Client: The target is a bacterial DUF1905 domain-containing protein. Where does my nanobody sit on it?

Target sequence: MKKYKVTGKIKRFPGKGGWFYVELNKKMSEVLRPLVKNRWPALLAASFTLNQTSWKSSIMPIKEGPLFIALPAKIRKCEQLEEGQKVNIEFLLSDNRIF

Starting nanobody: QVQLQESGGGLVQAGESLRLSCAASGGTFSNSQMGWFRQAPGKEREFVASILGISGYTYAMDFVKGRFTISRDNSKNTLYLQMNSLKPEDTAVYYCAALLLFPPADDLRKNQYWGQGTQVTVSS

A model of the two together, with the target as the first chain:
Amino acid sequence: MKKYKVTGKIKRFPGKGGWFYVELNKKMSEVLRPLVKNRWPALLAASFTLNQTSWKSSIMPIKEGPLFIALPAKIRKCEQLEEGQKVNIEFLLSDNRIF
Amino acid sequence: QVQLQESGGGLVQAGESLRLSCAASGGTFSNSQMGWFRQAPGKEREFVASILGISGYTYAMDFVKGRFTISRDNSKNTLYLQMNSLKPEDTAVYYCAALLLFPPADDLRKNQYWGQGTQVTVSS
Repeated sequence: MKKYKVTGKIKRFPGKGGWFYVELNKKMSEVLRPLVKNRWPALLAASFTLNQTSWKSSIMPIKEGPLFIALPAKIRKCEQLEEGQKVNIEFLLSDNRIF
Repeated sequence: QVQLQESGGGLVQAGESLRLSCAASGGTFSNSQMGWFRQAPGKEREFVASILGISGYTYAMDFVKGRFTISRDNSKNTLYLQMNSLKPEDTAVYYCAALLLFPPADDLRKNQYWGQGTQVTVSS
């Protein structure tokens, strides 16, 4: 299993209830994009680690943009994360999300 | 509990258009990936098109690309499928699907919901 590493600033989607997220860089997004494209669901299941906290979630696409990782409220509270903060996230892709 | 109800199906002639709607309740589109599937008689259900609620990312399969457009209205919690240039091969029951992306994410199939379907019949 290949381990991936992402460094980026925490962003928030606009609007009420907008998610907090981190973008993958351009190179990594283009490497992984074929695995998201042309399928249901259009997402990659993964296990993420930030500092001492791990969680399962997905890498997701943005129209004409990089792939992104959402940061759930539970994780943000646990790690005291805020918009604009720079973070390092490691992840492992999960092979077993077949619909 | 998410509930999905399709509408807008019917009988049309080849070359005509239809617009399908899917009203959702019990969840919000911003927390979901939404999509359309179809099942023709004697065939397996097949994926047609999807939209990711939070980002607006859309995708349609090649067999409908350029003819079908998926869209949504988050304020009405409604998903649409605009179907243009319909062909007899598009005849099927069309199903709306929702996948809730909020936790728990261990097994996303438990967060997948289906409507009851709406019939589209395209005569030659």

Consultant: It covers a site spanning target W40 and P41, the aromatics F13 and W19, and M60 to I62. Numbering is sequential along each chain, not an antibody scheme. All structures and binding effects here are computed, not measured.

Client: What does G35Y/I54Y/Y59A, in CDR1 and CDR2, do?

Consultant: Predicted affinity decreases sharply. Originally, G35 grazes target W40, I54 meets target F13 and W19, and Y59 hydrogen-bonds to target N38. The variant has no reliable pose, so the cause is unresolved.

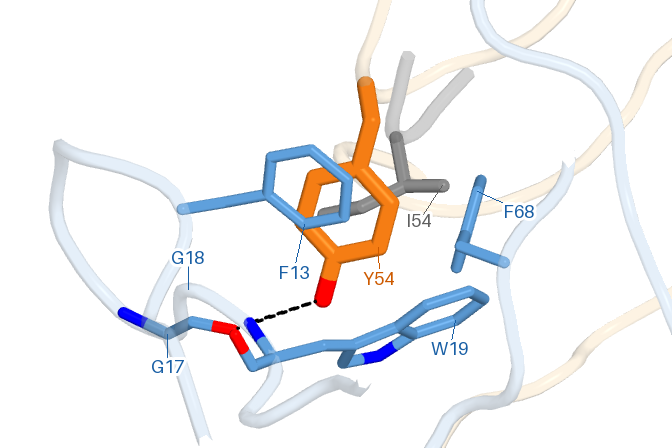
I54Y near target F13, W19 and F68, with the old side chain gray, the new orange and the target blue. Throughout, dashed lines are the polar contacts of just the one model drawn; the description keeps to bonds found in a majority of the models.

Client: And S30R/Q33V/D107E?

Consultant: It is predicted to be beneficial and becomes the working design. In CDR1, R30 gains a hydrogen bond to target P14's backbone. V33 gives up glutamine's bond to target A42 but adds target L43 to its packing, plausibly suiting this nonpolar patch. Binder E107 makes no lasting contact.

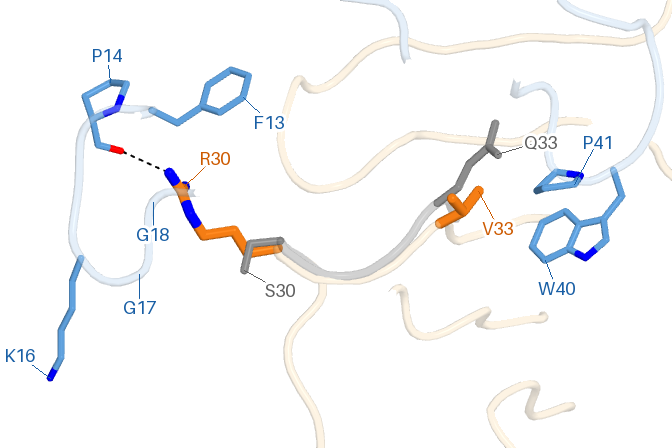
Q33V and S30R near target P14, W40 and P41.

Client: What about V33T/P104D/Q112L?

Consultant: The predicted effect is strongly negative. T33 hydrogen-bonds to target W40 but loses target P41 and L43, perhaps being too polar. In CDR3, L112 cannot keep glutamine's bond to target W40, and D104 reaches target P72. The pose shifts.

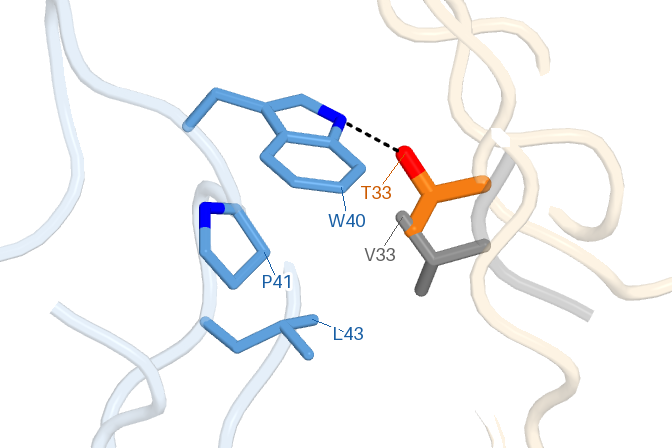
V33T beside target W40, P41 and L43.

Client: How does G35I/A97S/L99V fare?

Consultant: Predicted affinity falls steeply. I35 now presses against target W40, while S97 loses that ring and V99 exchanges target W40 and P41 for target F99. The binder moves, suggesting that the fit around this tryptophan is disturbed.

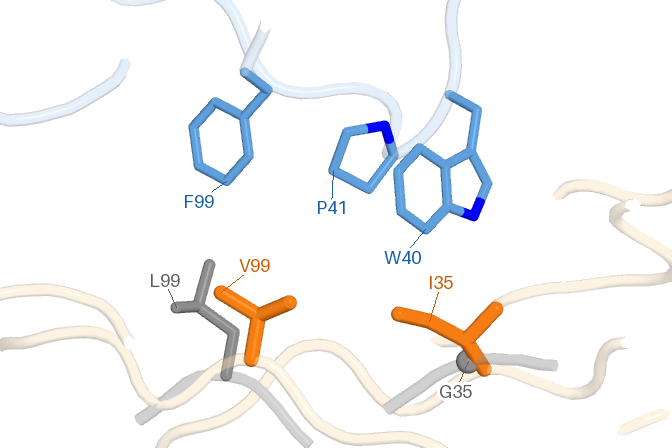
L99V and G35I near target W40, P41 and F99.

Client: What happens with G56S/Y57A/P104D?

Consultant: Predicted affinity increases, and all three swaps carry forward. In CDR2, S56 gains target K63, and the small A57 keeps target P61 while adding I62, perhaps letting the loop settle closer. D104 hydrogen-bonds to target A73's backbone, where proline had no stable partner. No swap earns the credit alone.

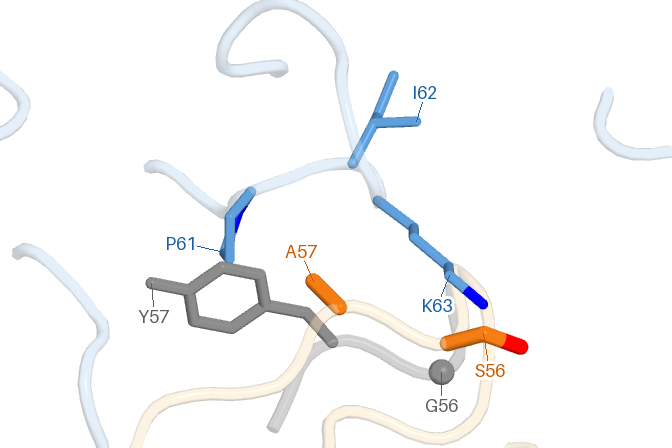
Y57A and G56S beside target P61, I62 and K63.

Client: And L52Q/L99S/L108I?

Consultant: This is predicted to be highly deleterious. Q52 keeps target P61 but loses M60 and F68, S99 only skims target W40 and P41, and I108 leaves target F99. The two polar replacements probably cover these greasy surfaces poorly.

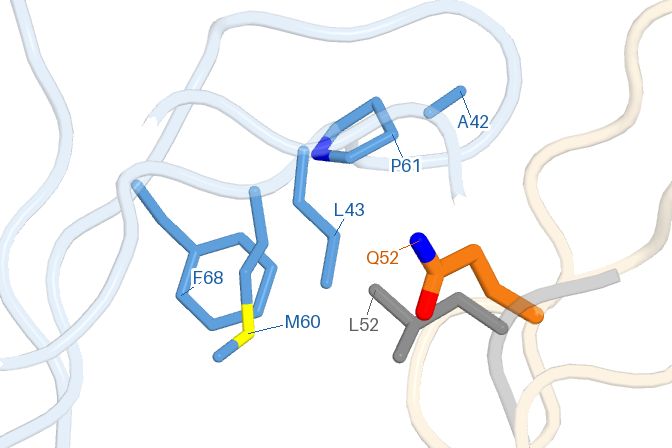
L52Q near target M60, P61 and F68.

Client: What about L99F/L101Q/K110Y, all in CDR3?

Consultant: Predicted affinity decreases greatly. The new phenylalanine keeps leucine's partners and adds others, and Y110 reaches target F99. Q101 trades target W19 and M60 for L43 and a hydrogen bond to S58. These contacts do not readily explain so large a drop.

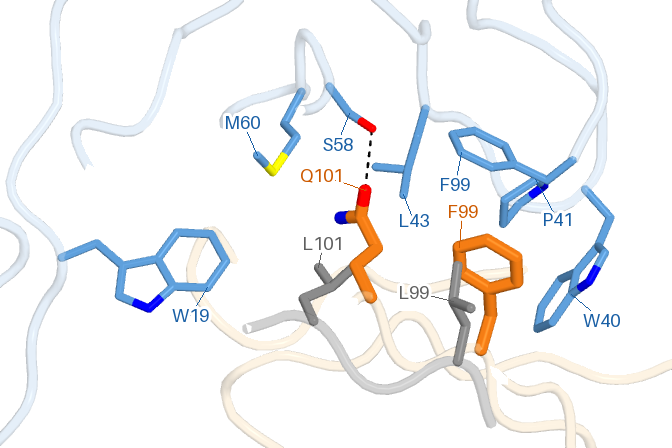
L99F and L101Q near target W19, W40 and S58.

Client: How about R30M/N31D/A97T?

Consultant: It is predicted to be neutral, so the working design stays. M30 loses arginine's bonds to the target backbone at P14 and K16, suggesting they are dispensable here. D31 still hydrogen-bonds to target W19, and T97 still rests on target W40.

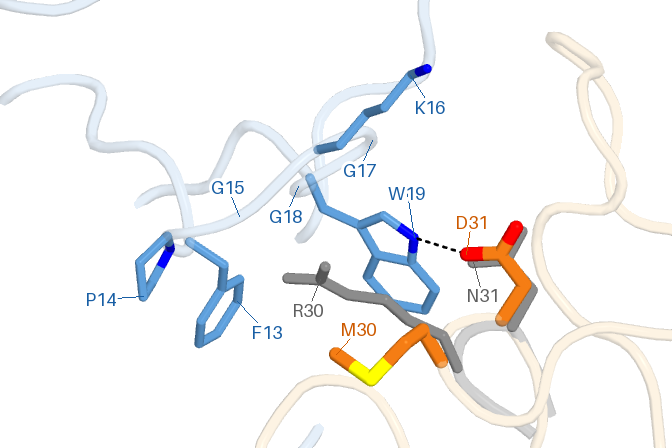
R30M and N31D near target P14, K16 and W19.

Client: What does I54Y/A57Y/P103I do?

Consultant: It has a large negative predicted effect. Y54 adds target M60 and F68 just as binder L52 loses them, so the ring may displace its neighbor. Y57 drops target I62, and I103 leaves target W19.

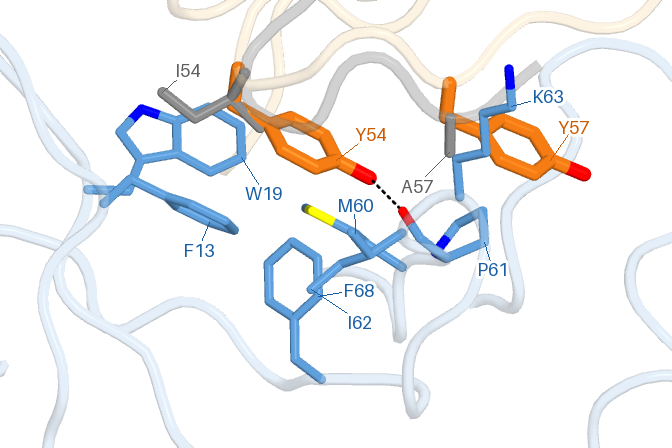
I54Y and A57Y near target M60, I62 and F68.

Client: And L99F/P103W/K110V?

Consultant: Predicted affinity decreases. The phenylalanine retains target W40 and P41, V110 gains target I98 and F99, and W103 moves from target W19 to W55, S57 and P72. The added bulk may pull CDR1 away, since its bonds to target P14 and W19 disappear.

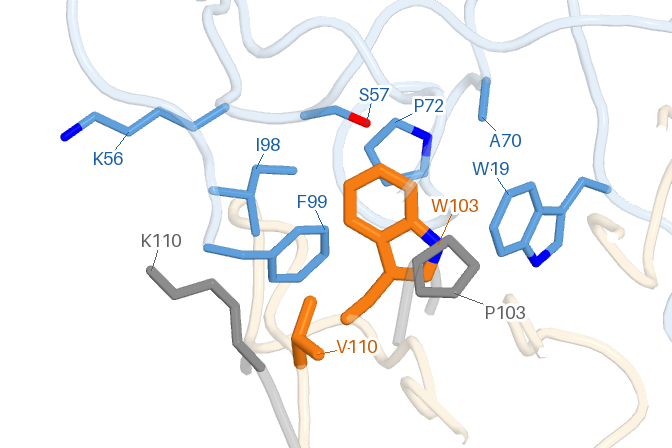
P103W and K110V near target S57, P72 and F99, with the old binder overlaid on the new pose.

Client: What about N31S/S50T/D106N, one swap per CDR?

Consultant: The variant is predicted to be deleterious. S31 still touches target W19 but loses the hydrogen bond, possibly for lack of reach. T50 meets target W40 as serine does, and N106 merely brushes target K56.

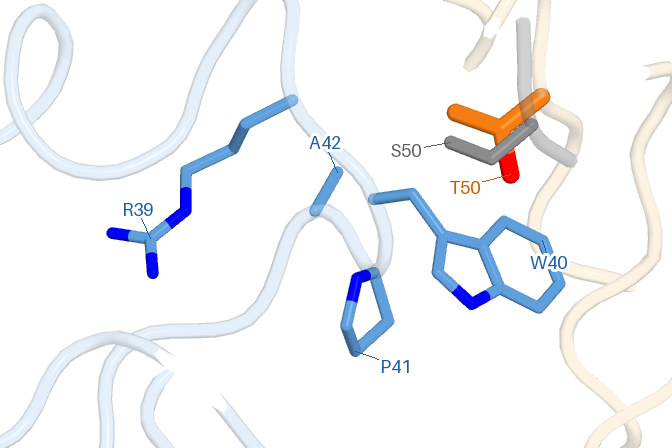
S50T beside target W40, P41 and A42.

Client: How does I54F/S56E/A57L, within CDR2, fare?

Consultant: Predicted affinity drops sharply. F54 abandons target F13 and W19 for F68, E56 loses target K63, and L57 loses target I62. Three larger side chains may be more than this loop can seat.

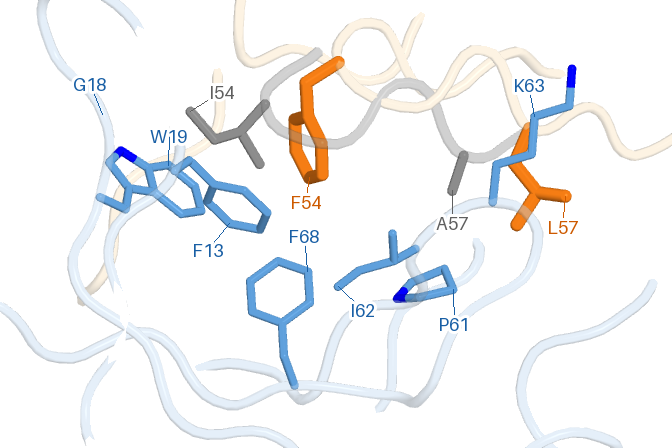
I54F and A57L near target F13, I62 and F68.

Client: And S55R/Y59V/P103F?

Consultant: The predicted effect is strongly negative. R55 loses serine's bond to target P61's backbone, and V59 loses tyrosine's bonds to target N38. F103 adds target A70 and P72, apparently too little compensation for those polar anchors.

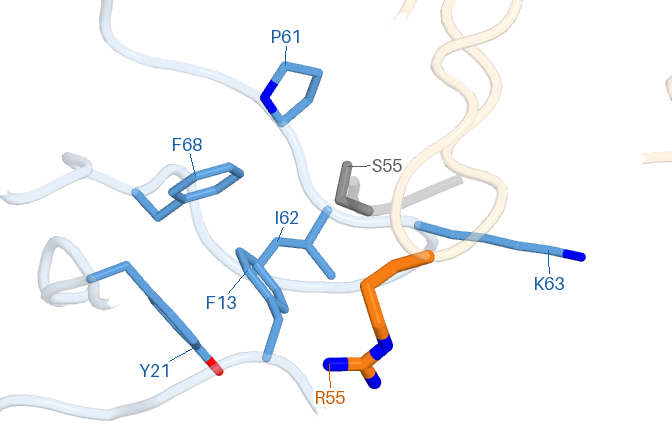
S55R near target F13, P61 and I62.

Client: What happens with L52W/S55M/K110M?

Consultant: A large decrease in affinity is predicted. W52 loses target P61 and F68. M55 lies against target F13 and W19 while binder I54 loses both, which suggests crowding within CDR2. Binder M110, like the lysine, stays unengaged.

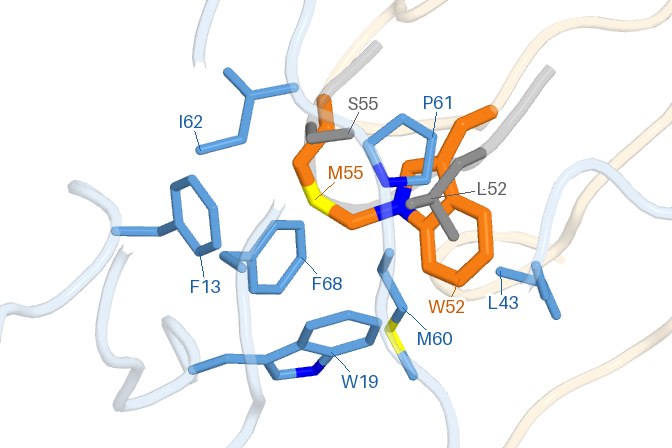
S55M and L52W near target F13, W19 and M60.

Client: What about S50E/I54Y/K110D?

Consultant: It is predicted to be deleterious. E50 gains a bond to target A42's backbone, but burying a charge beside target W40 may be costly. Y54 exchanges target W19 for F68, and binder D110 finds no partner.

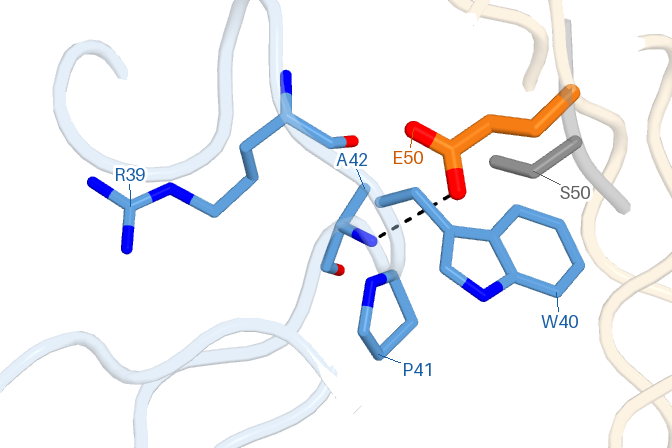
S50E beside target W40, P41 and A42.

Client: And D106T/K110Y/Q112E, in CDR3?

Consultant: The predicted effect is positive, making this the working design. Previously unengaged, binder position 106 now pairs backbone to backbone with target K56, as does binder L108. Threonine's preference for extended strands may help. Y110 gains target F99, while E112 loses glutamine's bond to target W40.

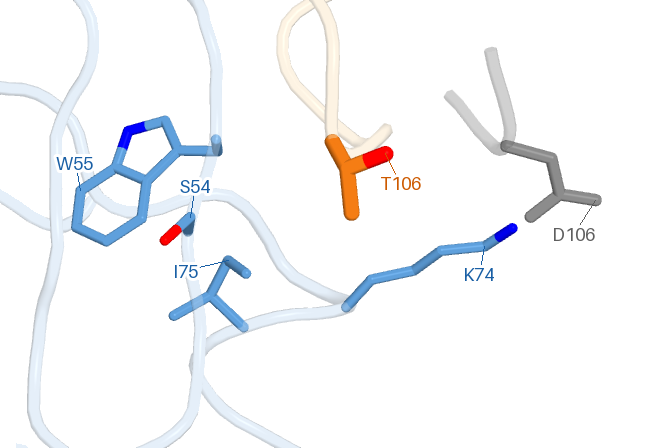
D106T near target S54, W55 and K74, with the old binder overlaid on the new pose.

Client: How about I54V/L99V/R109P?

Consultant: Predicted affinity decreases greatly. V54 keeps target F13 and W19, but the shorter V99 loses target P41. Binder position 109 has no stable contact either way, yet proline may distort the loop, since neighboring L108 loses its bond to target K56.

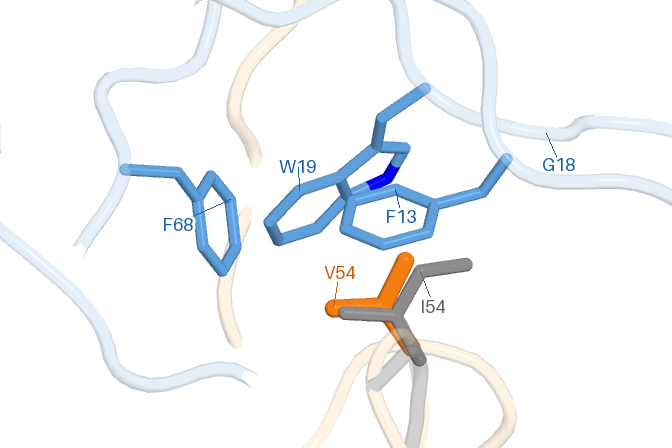
I54V near target F13, W19 and F68.

Client: Which design comes out best overall?

Consultant: The one combining S30R/Q33V/D107E, G56S/Y57A/P104D and D106T/K110Y/Q112E. It is predicted to bind far better than the start, with a confidently modelled interface.

Final sequence: QVQLQESGGGLVQAGESLRLSCAASGGTFRNSVMGWFRQAPGKEREFVASILGISSATYAMDFVKGRFTISRDNSKNTLYLQMNSLKPEDTAVYYCAALLLFPDATELRYNEYWGQGTQVTVSS

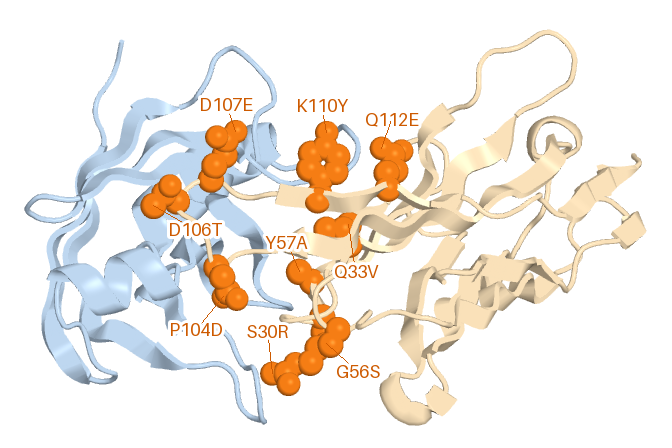
The final complex, with the target pale blue, the binder pale orange and side chains that differ from the start as orange spheres.

Client: So what does this target want from a binder?

Consultant: The predictions favor enclosing target W40 with the binder's framework aromatics F37 and F47, aliphatic V33 and L99, and small S50 and A97. In CDR2, they favor medium hydrophobes, L52 against target M60 and F68 and I54 against target F13 and W19, followed by small residues at 55 to 57. Binder N31, S55 and Y59 supply hydrogen bonds, while CDR3 pairs with target K56's backbone and places L108 and Y110 on target F99.

They disfavor variants that enlarge binder G35, put aromatics at 52 or 54, lengthen S55, make 33 or 52 polar, or replace L99 or P103. Because the swaps come in groups, these preferences are inferences, and new contacts often fail to pay when they cost existing ones.